# Nanobody mutations against Bacillus HPr

The target is the phosphocarrier protein HPr from Bacillus.

Target sequence: MRIEKNLIVTRKDGIYARPASEIVDGLKDYSCSVEFIFNDKKINAKSILQLMGLAVKRGAEIHVILDGEDADDALVFMQWFFK

Starting nanobody, numbered sequentially rather than by an antibody scheme: EVQLLESGGGEVQPGGSLRLSCAASGFTVSTYNMSWYRQAPGKQREWVSTIAPDGDTYYAESVKGRFTISRDNAKNTLYLQMSSLRAEDTAVYYCAALDAADGFVNPFRADSYQYWGQGTLVTVKP

All structures and binding outcomes here are computed predictions, not measurements.

## 1. Candidate D56P/G103E/V105T

Problem: What verdict would you give D56P/G103E/V105T for predicted binding?

Solution: Unfavourable; predicted binding goes down. Binder residues 56 and 54 both lose their salt bridges to target K83, and position 103 loses its backbone hydrogen bond to target R11. T105, like the valine, only grazes target W80. The lost polar contacts may explain the drop, but no mutation is tested alone. The starting nanobody remains the parent sequence.

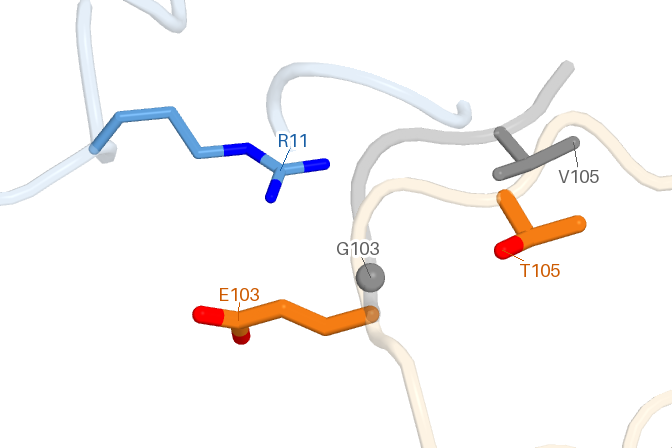
G103E and V105T with target R11, showing old side chains in gray, new ones in orange and the target in blue. Each close-up shows one of several predicted models, with close polar atoms joined by dashes; the text follows the consensus of the predictions, so the two can differ.

## 2. Candidate F104M/F108W

Problem: F104M/F108W: good idea or bad idea for predicted binding?

Solution: Bad idea; predicted binding drops sharply. In the parent sequence, F104 lies against target R11, R18, P19, E22 and F81, and F108 against target V76, F77 and W80. The candidate cannot be placed reliably. Flexible methionine may replace a ring poorly, or tryptophan may be too large.

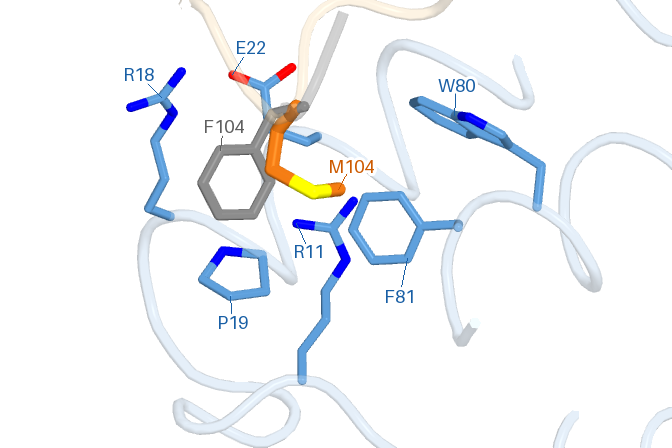
F104M laid onto the parent's pose, with target R11, R18, P19, E22, W80 and F81.

## 3. Candidate D111R

Problem: Is the D111R variant predicted to be a stronger binder?

Solution: Yes, far stronger in the model. D111, in CDR3, has no lasting contact with the target. Arginine forms salt bridges with target D25 and D29 and a hydrogen bond to the D25 backbone, while binder R109 shifts its packing toward D25. Matching this acidic patch apparently outweighs the nearby positive charge of target K28. D111R is carried forward.

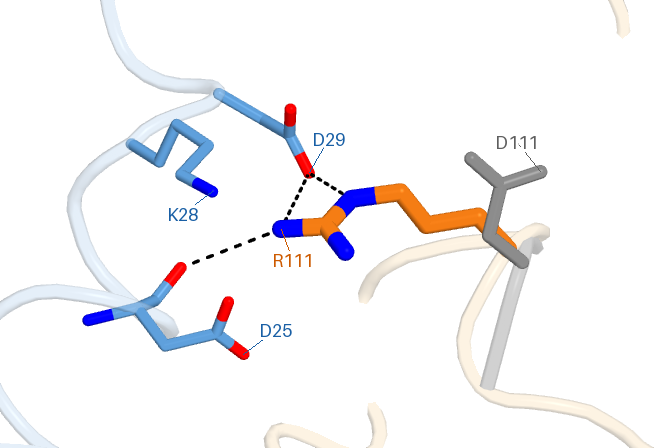
D111R with target D25, K28 and D29.

## 4. Candidate D56I/N106W/R109N

Problem: Is D56I/N106W/R109N expected to bind less well than the parent sequence?

Solution: Yes, much less well, by prediction. The mutations remove the charges that pair D56 with target K83 and R109 with target D25 and D29. They also put a bulky ring where N106 hydrogen-bonds to target Y30 and the G26 backbone. No dependable pose emerges to show which change matters most.

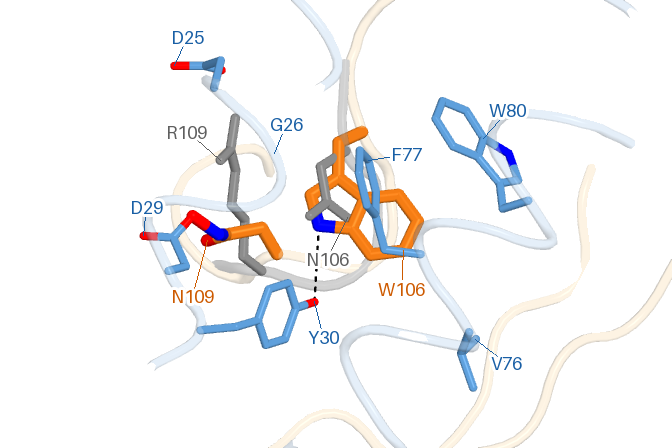
N106W and R109N with target D25, G26, D29, Y30 and F77.

## 5. Candidate Y58L/D102E/R109H

Problem: Could you tell me whether Y58L/D102E/R109H makes a weaker predicted binder?

Solution: Yes, a far weaker one in the model. In the parent sequence, Y58 of CDR2 rests on target V76 and W80 and hydrogen-bonds to target K83. D102 pairs with target R18, and R109 with the acidic patch. The candidate's placement is uncertain, but leucine lacks the ring and hydroxyl, and histidine is mostly uncharged, so either could contribute.

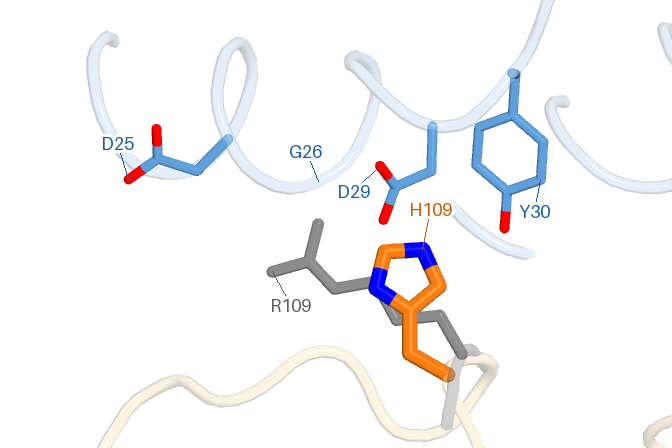
R109H with target D25, G26, D29 and Y30.

## 6. Candidate P107F

Problem: Is predicted binding better after P107F, or not?

Solution: It is predicted to be much worse. P107 sits against target W80, and with phenylalanine the model finds no convincing arrangement. Proline's compact ring restricts the backbone, so it may both fit this spot and hold CDR3 in shape.

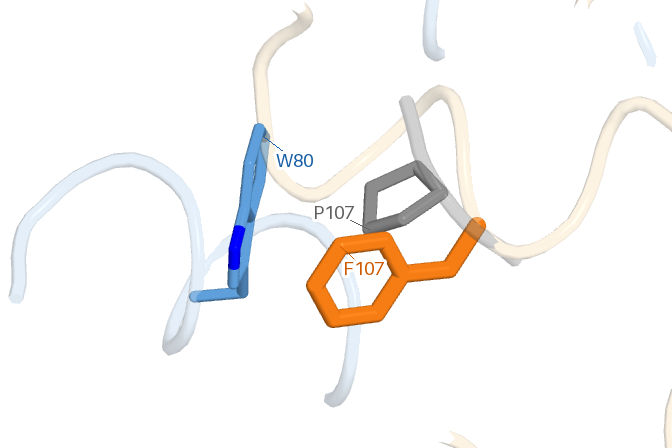
P107F laid onto the parent's pose, with target W80.

## 7. Candidate F104Y/N106D

Problem: What is your verdict on F104Y/N106D for modelled binding?

Solution: Unfavourable; modelled binding goes down. Y104 keeps target R11, E22 and F81 but loses R18 and P19. D106 keeps target Y30 and F77 but loses G26, including the backbone hydrogen bond. Aspartate lacks asparagine's donor group and brings negative charge near an acidic surface, a plausible cost, though this pair does not isolate it.

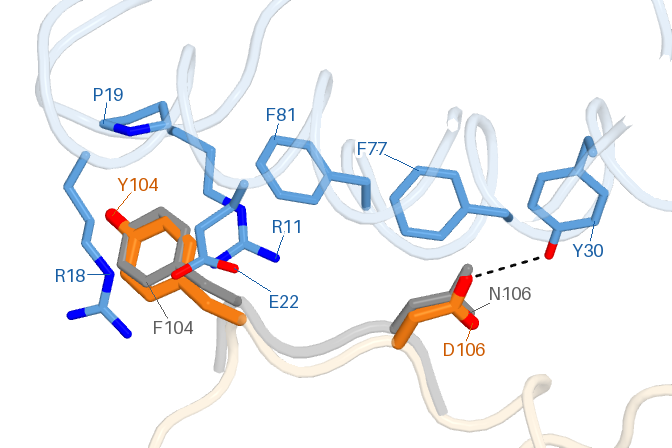
F104Y and N106D with target R11, R18, P19, E22, Y30, F77 and F81.

## 8. Candidate D56T/D102N

Problem: D56T/D102N: good idea or bad idea?

Solution: Neither, really. Predicted binding holds steady. The salt bridges from D56 to target K83 and from D102 to target R18 disappear, as does R111's hydrogen bond to the target D25 backbone. These bridges seem to add little, perhaps because water competes for the charges. The parent sequence stays.

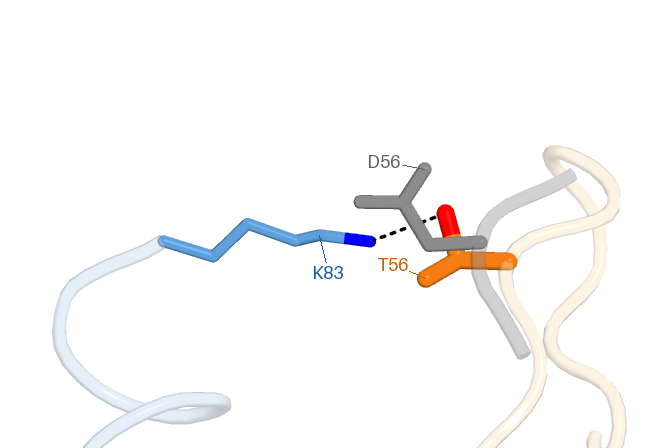
D56T with target K83.

## 9. Candidate Y58M

Problem: Is the Y58M variant a stronger binder in the model?

Solution: No, it is predicted to be far weaker. Methionine still touches target W80 but gives up the packing on target V76 and the hydrogen bond to target K83. This lone mutation suggests that tyrosine's broad ring, its hydroxyl or both are important.

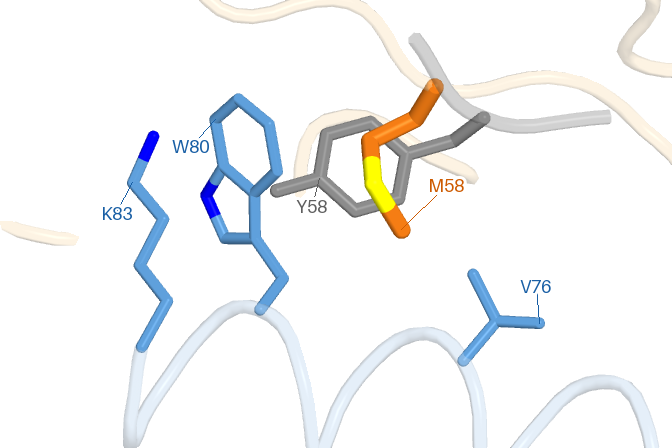
Y58M with target V76, W80 and K83.

## 10. Candidate V105T/R111N

Problem: Is V105T/R111N predicted to bind less well than the parent sequence?

Solution: Yes, predicted binding is weaker. Position 105 only brushes target W80 with either side chain. Short, neutral N111 loses arginine's hold on target D25 and D29, which makes it the likelier cause.

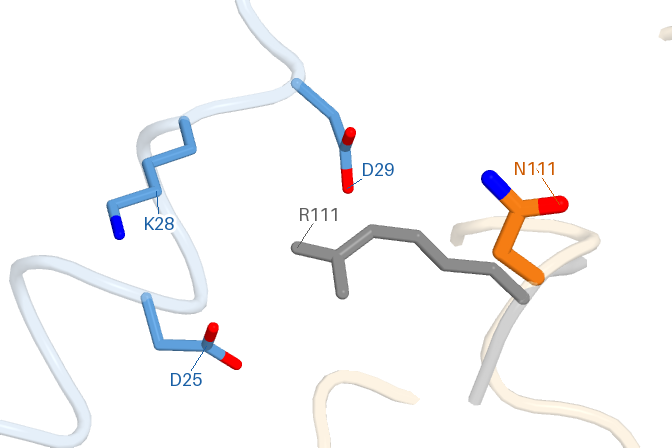
R111N with target D25, K28 and D29.

## 11. Candidate M34L/R111D

Problem: Might you tell me whether M34L/R111D weakens predicted binding?

Solution: Yes, it gives a much weaker predicted binder. Position 34, in CDR1, has no regular target contact before or after. Returning to D111 removes the salt bridges to target D25 and D29, and binder N106 loses its hydrogen bond to target Y30. The drop exceeds that of candidate 10, consistent with charge repulsion, although an internal effect of M34L is possible.

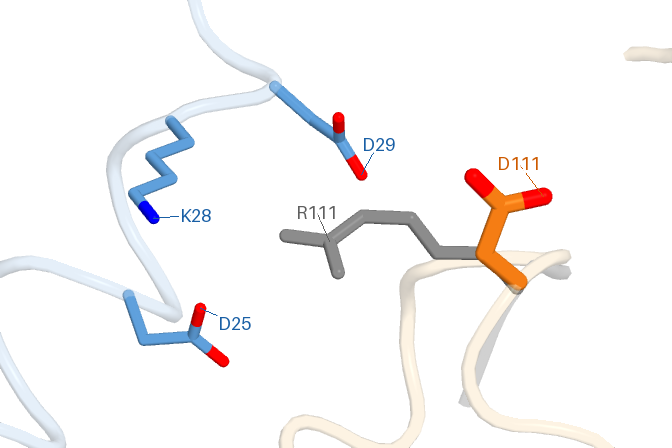
R111D with target D25, K28 and D29.

## 12. Candidate F104K/P107V

Problem: Is computed binding better after F104K/P107V, or not?

Solution: Not better; computed binding is worse. K104 keeps target F81 and adds packing and a backbone hydrogen bond at target W80, but leaves target R11, R18, P19 and E22. V107 still meets target W80, while binder Y58 loses target V76. Losing either the aromatic surface or proline's rigidity could be responsible.

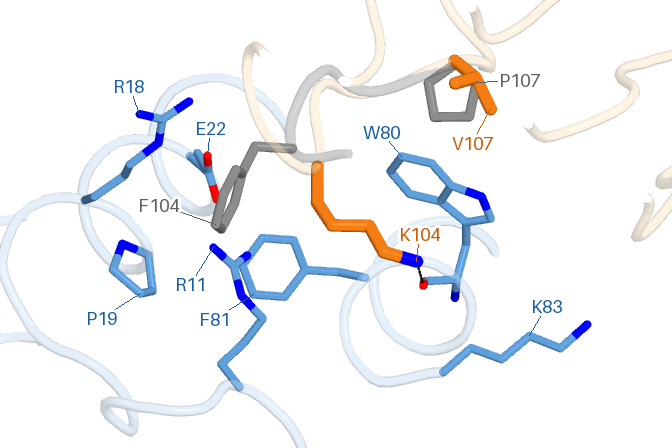
F104K and P107V with target R11, R18, P19, E22, W80 and F81.

## 13. Candidate F104Y/N106H

Problem: What verdict would you give F104Y/N106H for predicted binding?

Solution: Favourable; predicted binding goes up. Y104 retains all of phenylalanine's partners. H106 loses the hydrogen bond to target G26 but keeps the one to target Y30 and now lies against that ring too. In the framework, W47 gains contact with target V76 and E61 with target D73. Candidate 7 differs only at 106, so histidine suits that site better than aspartate. Both mutations are carried forward.

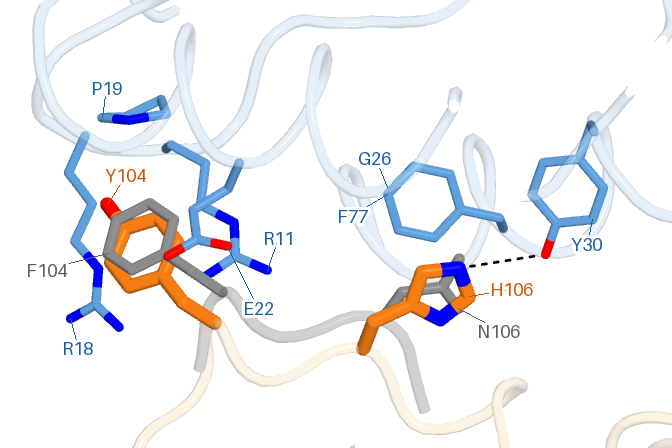
F104Y and N106H with target R11, R18, P19, E22, G26, Y30 and F77.

## 14. Candidate R109K

Problem: R109K: good idea or bad idea for modelled binding?

Solution: Bad idea; modelled binding drops. Lysine touches target D29 and Y30 and hydrogen-bonds to the D29 backbone, but arginine's salt bridges to target D25 and D29 are gone. Positive charge alone apparently does not reproduce the geometry of arginine's flat, branched tip.

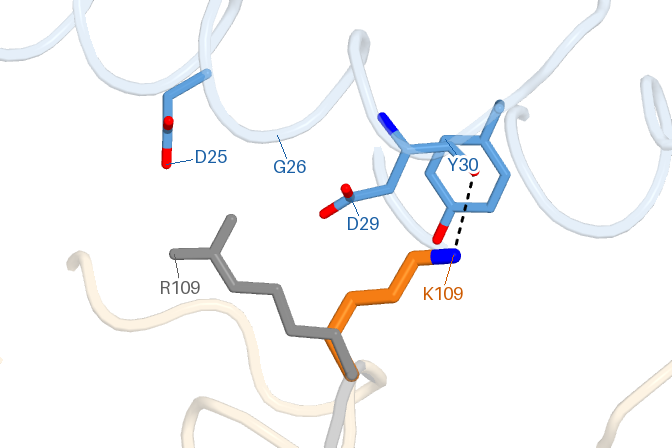
R109K with target D25, G26, D29 and Y30.

## 15. Candidate D56P/G103D/F108V

Problem: Is D56P/G103D/F108V expected to be a stronger binder?

Solution: No, it is expected to be far weaker. In the parent sequence, D56 pairs with target K83, the G103 backbone bonds to target R11, and F108 covers target V76, F77 and W80. Valine may be too small for that hydrophobic patch, and the other mutations may distort their loops. Without a trustworthy pose, these remain guesses.

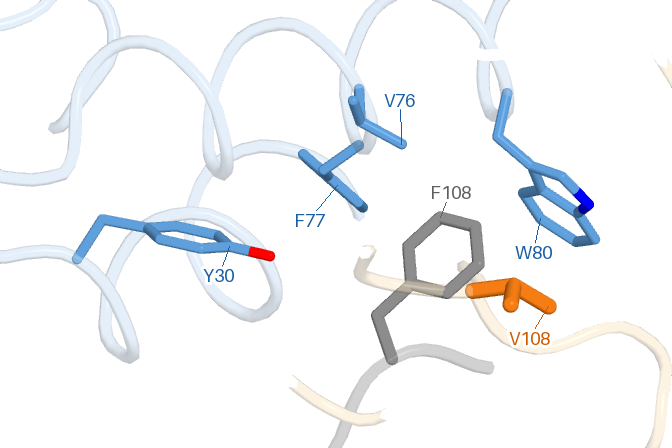
F108V with target Y30, V76, F77 and W80.

## 16. Candidate Y58W/R109I

Problem: Does Y58W/R109I bind less well than the parent sequence in the model?

Solution: Yes, it is modelled to bind less well. W58 lies against target Q79, W80 and K83, losing V76 and the hydrogen bond to K83. I109 touches target D29 but cannot form salt bridges, and binder E61 loses its bond to target D73. Either mutation could account for the decline.

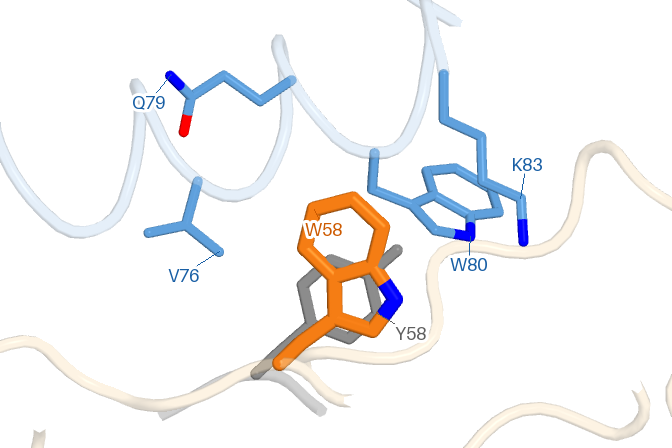
Y58W with target V76, Q79, W80 and K83.

## 17. Candidate D102R/H106N/R109I

Problem: Could you tell me whether D102R/H106N/R109I makes a weaker predicted binder?

Solution: Not weaker; it is predicted to be stronger, in fact. N106 regains its hydrogen bond to the target G26 backbone, and I109 nestles against target D29 and Y30. Binder R111 gains a salt bridge and a backbone hydrogen bond with target D25, and Y104 reaches target W80. These gains may outweigh the lost salt bridges at 102 and 109 and the lost hydrogen bonds to target R11 and D73. R102 has no stable partner, so contacts leave its role unexplained. All three mutations are carried forward, with none credited alone.

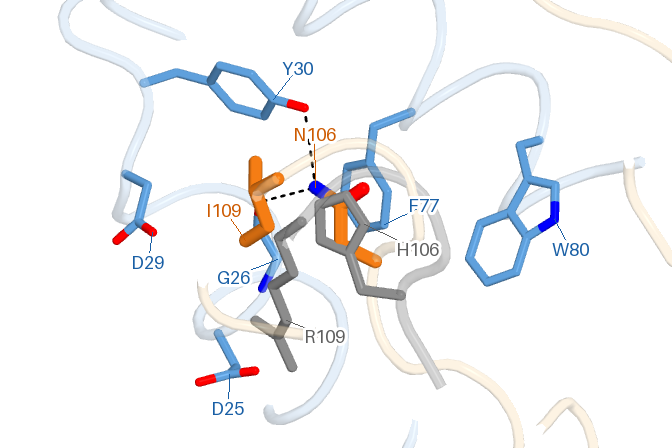
H106N and R109I with target D25, G26, D29, Y30, F77 and W80.

## 18. Candidate P107T

Problem: Is predicted binding better after P107T, or not?

Solution: Not better; the prediction is far worse. Threonine rests on target W80 as proline does, so the contacts do not explain the loss. Phenylalanine also fares poorly here, as does the candidate containing valine, which suggests that proline's backbone constraint matters.

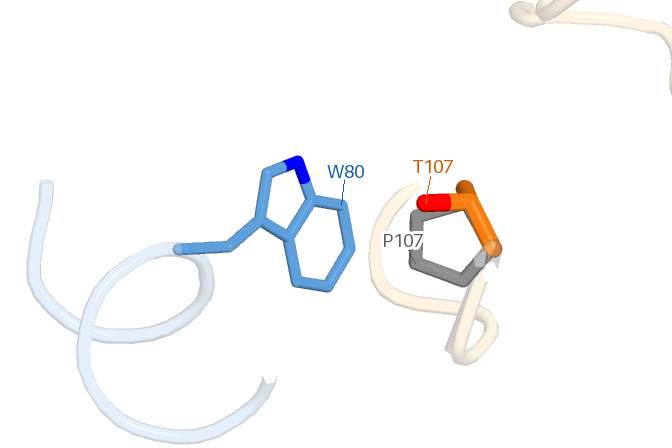
P107T with target W80.

## What HPr wants from a binder

Candidate 17 is the best overall. It differs from the start by D102R/F104Y/R109I/D111R and is predicted to bind far better, with a confidently modelled interface.

Final sequence: EVQLLESGGGEVQPGGSLRLSCAASGFTVSTYNMSWYRQAPGKQREWVSTIAPDGDTYYAESVKGRFTISRDNAKNTLYLQMSSLRAEDTAVYYCAALDAARGYVNPFIARSYQYWGQGTLVTVKP

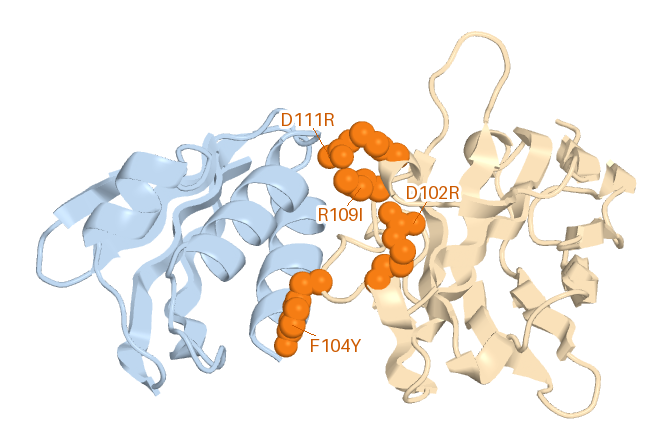
The final complex, with the target pale blue, the binder pale orange and side chains that differ from the start as orange spheres.

The predictions favour rings over the hydrophobic patch of target V76, F77, W80 and F81: binder Y58, P107 and F108, with phenylalanine or tyrosine at 104. Single mutations support Y58 and P107, while the evidence for 104 and 108 comes from combinations.

At target D25 and D29, they favour arginine at binder position 111, the clearest individual gain. Beside target G26 and Y30, they favour a modest-sized hydrogen-bond donor at 106, asparagine or histidine. Position 109 can offer arginine's salt bridges or, alongside R102 and N106, isoleucine's packing. The salt bridges from binder D56 and D102 appear dispensable.

The predictions argue against replacing Y58 or P107, resizing F108, placing lysine at 109, or putting an acidic side chain at 106 or 111.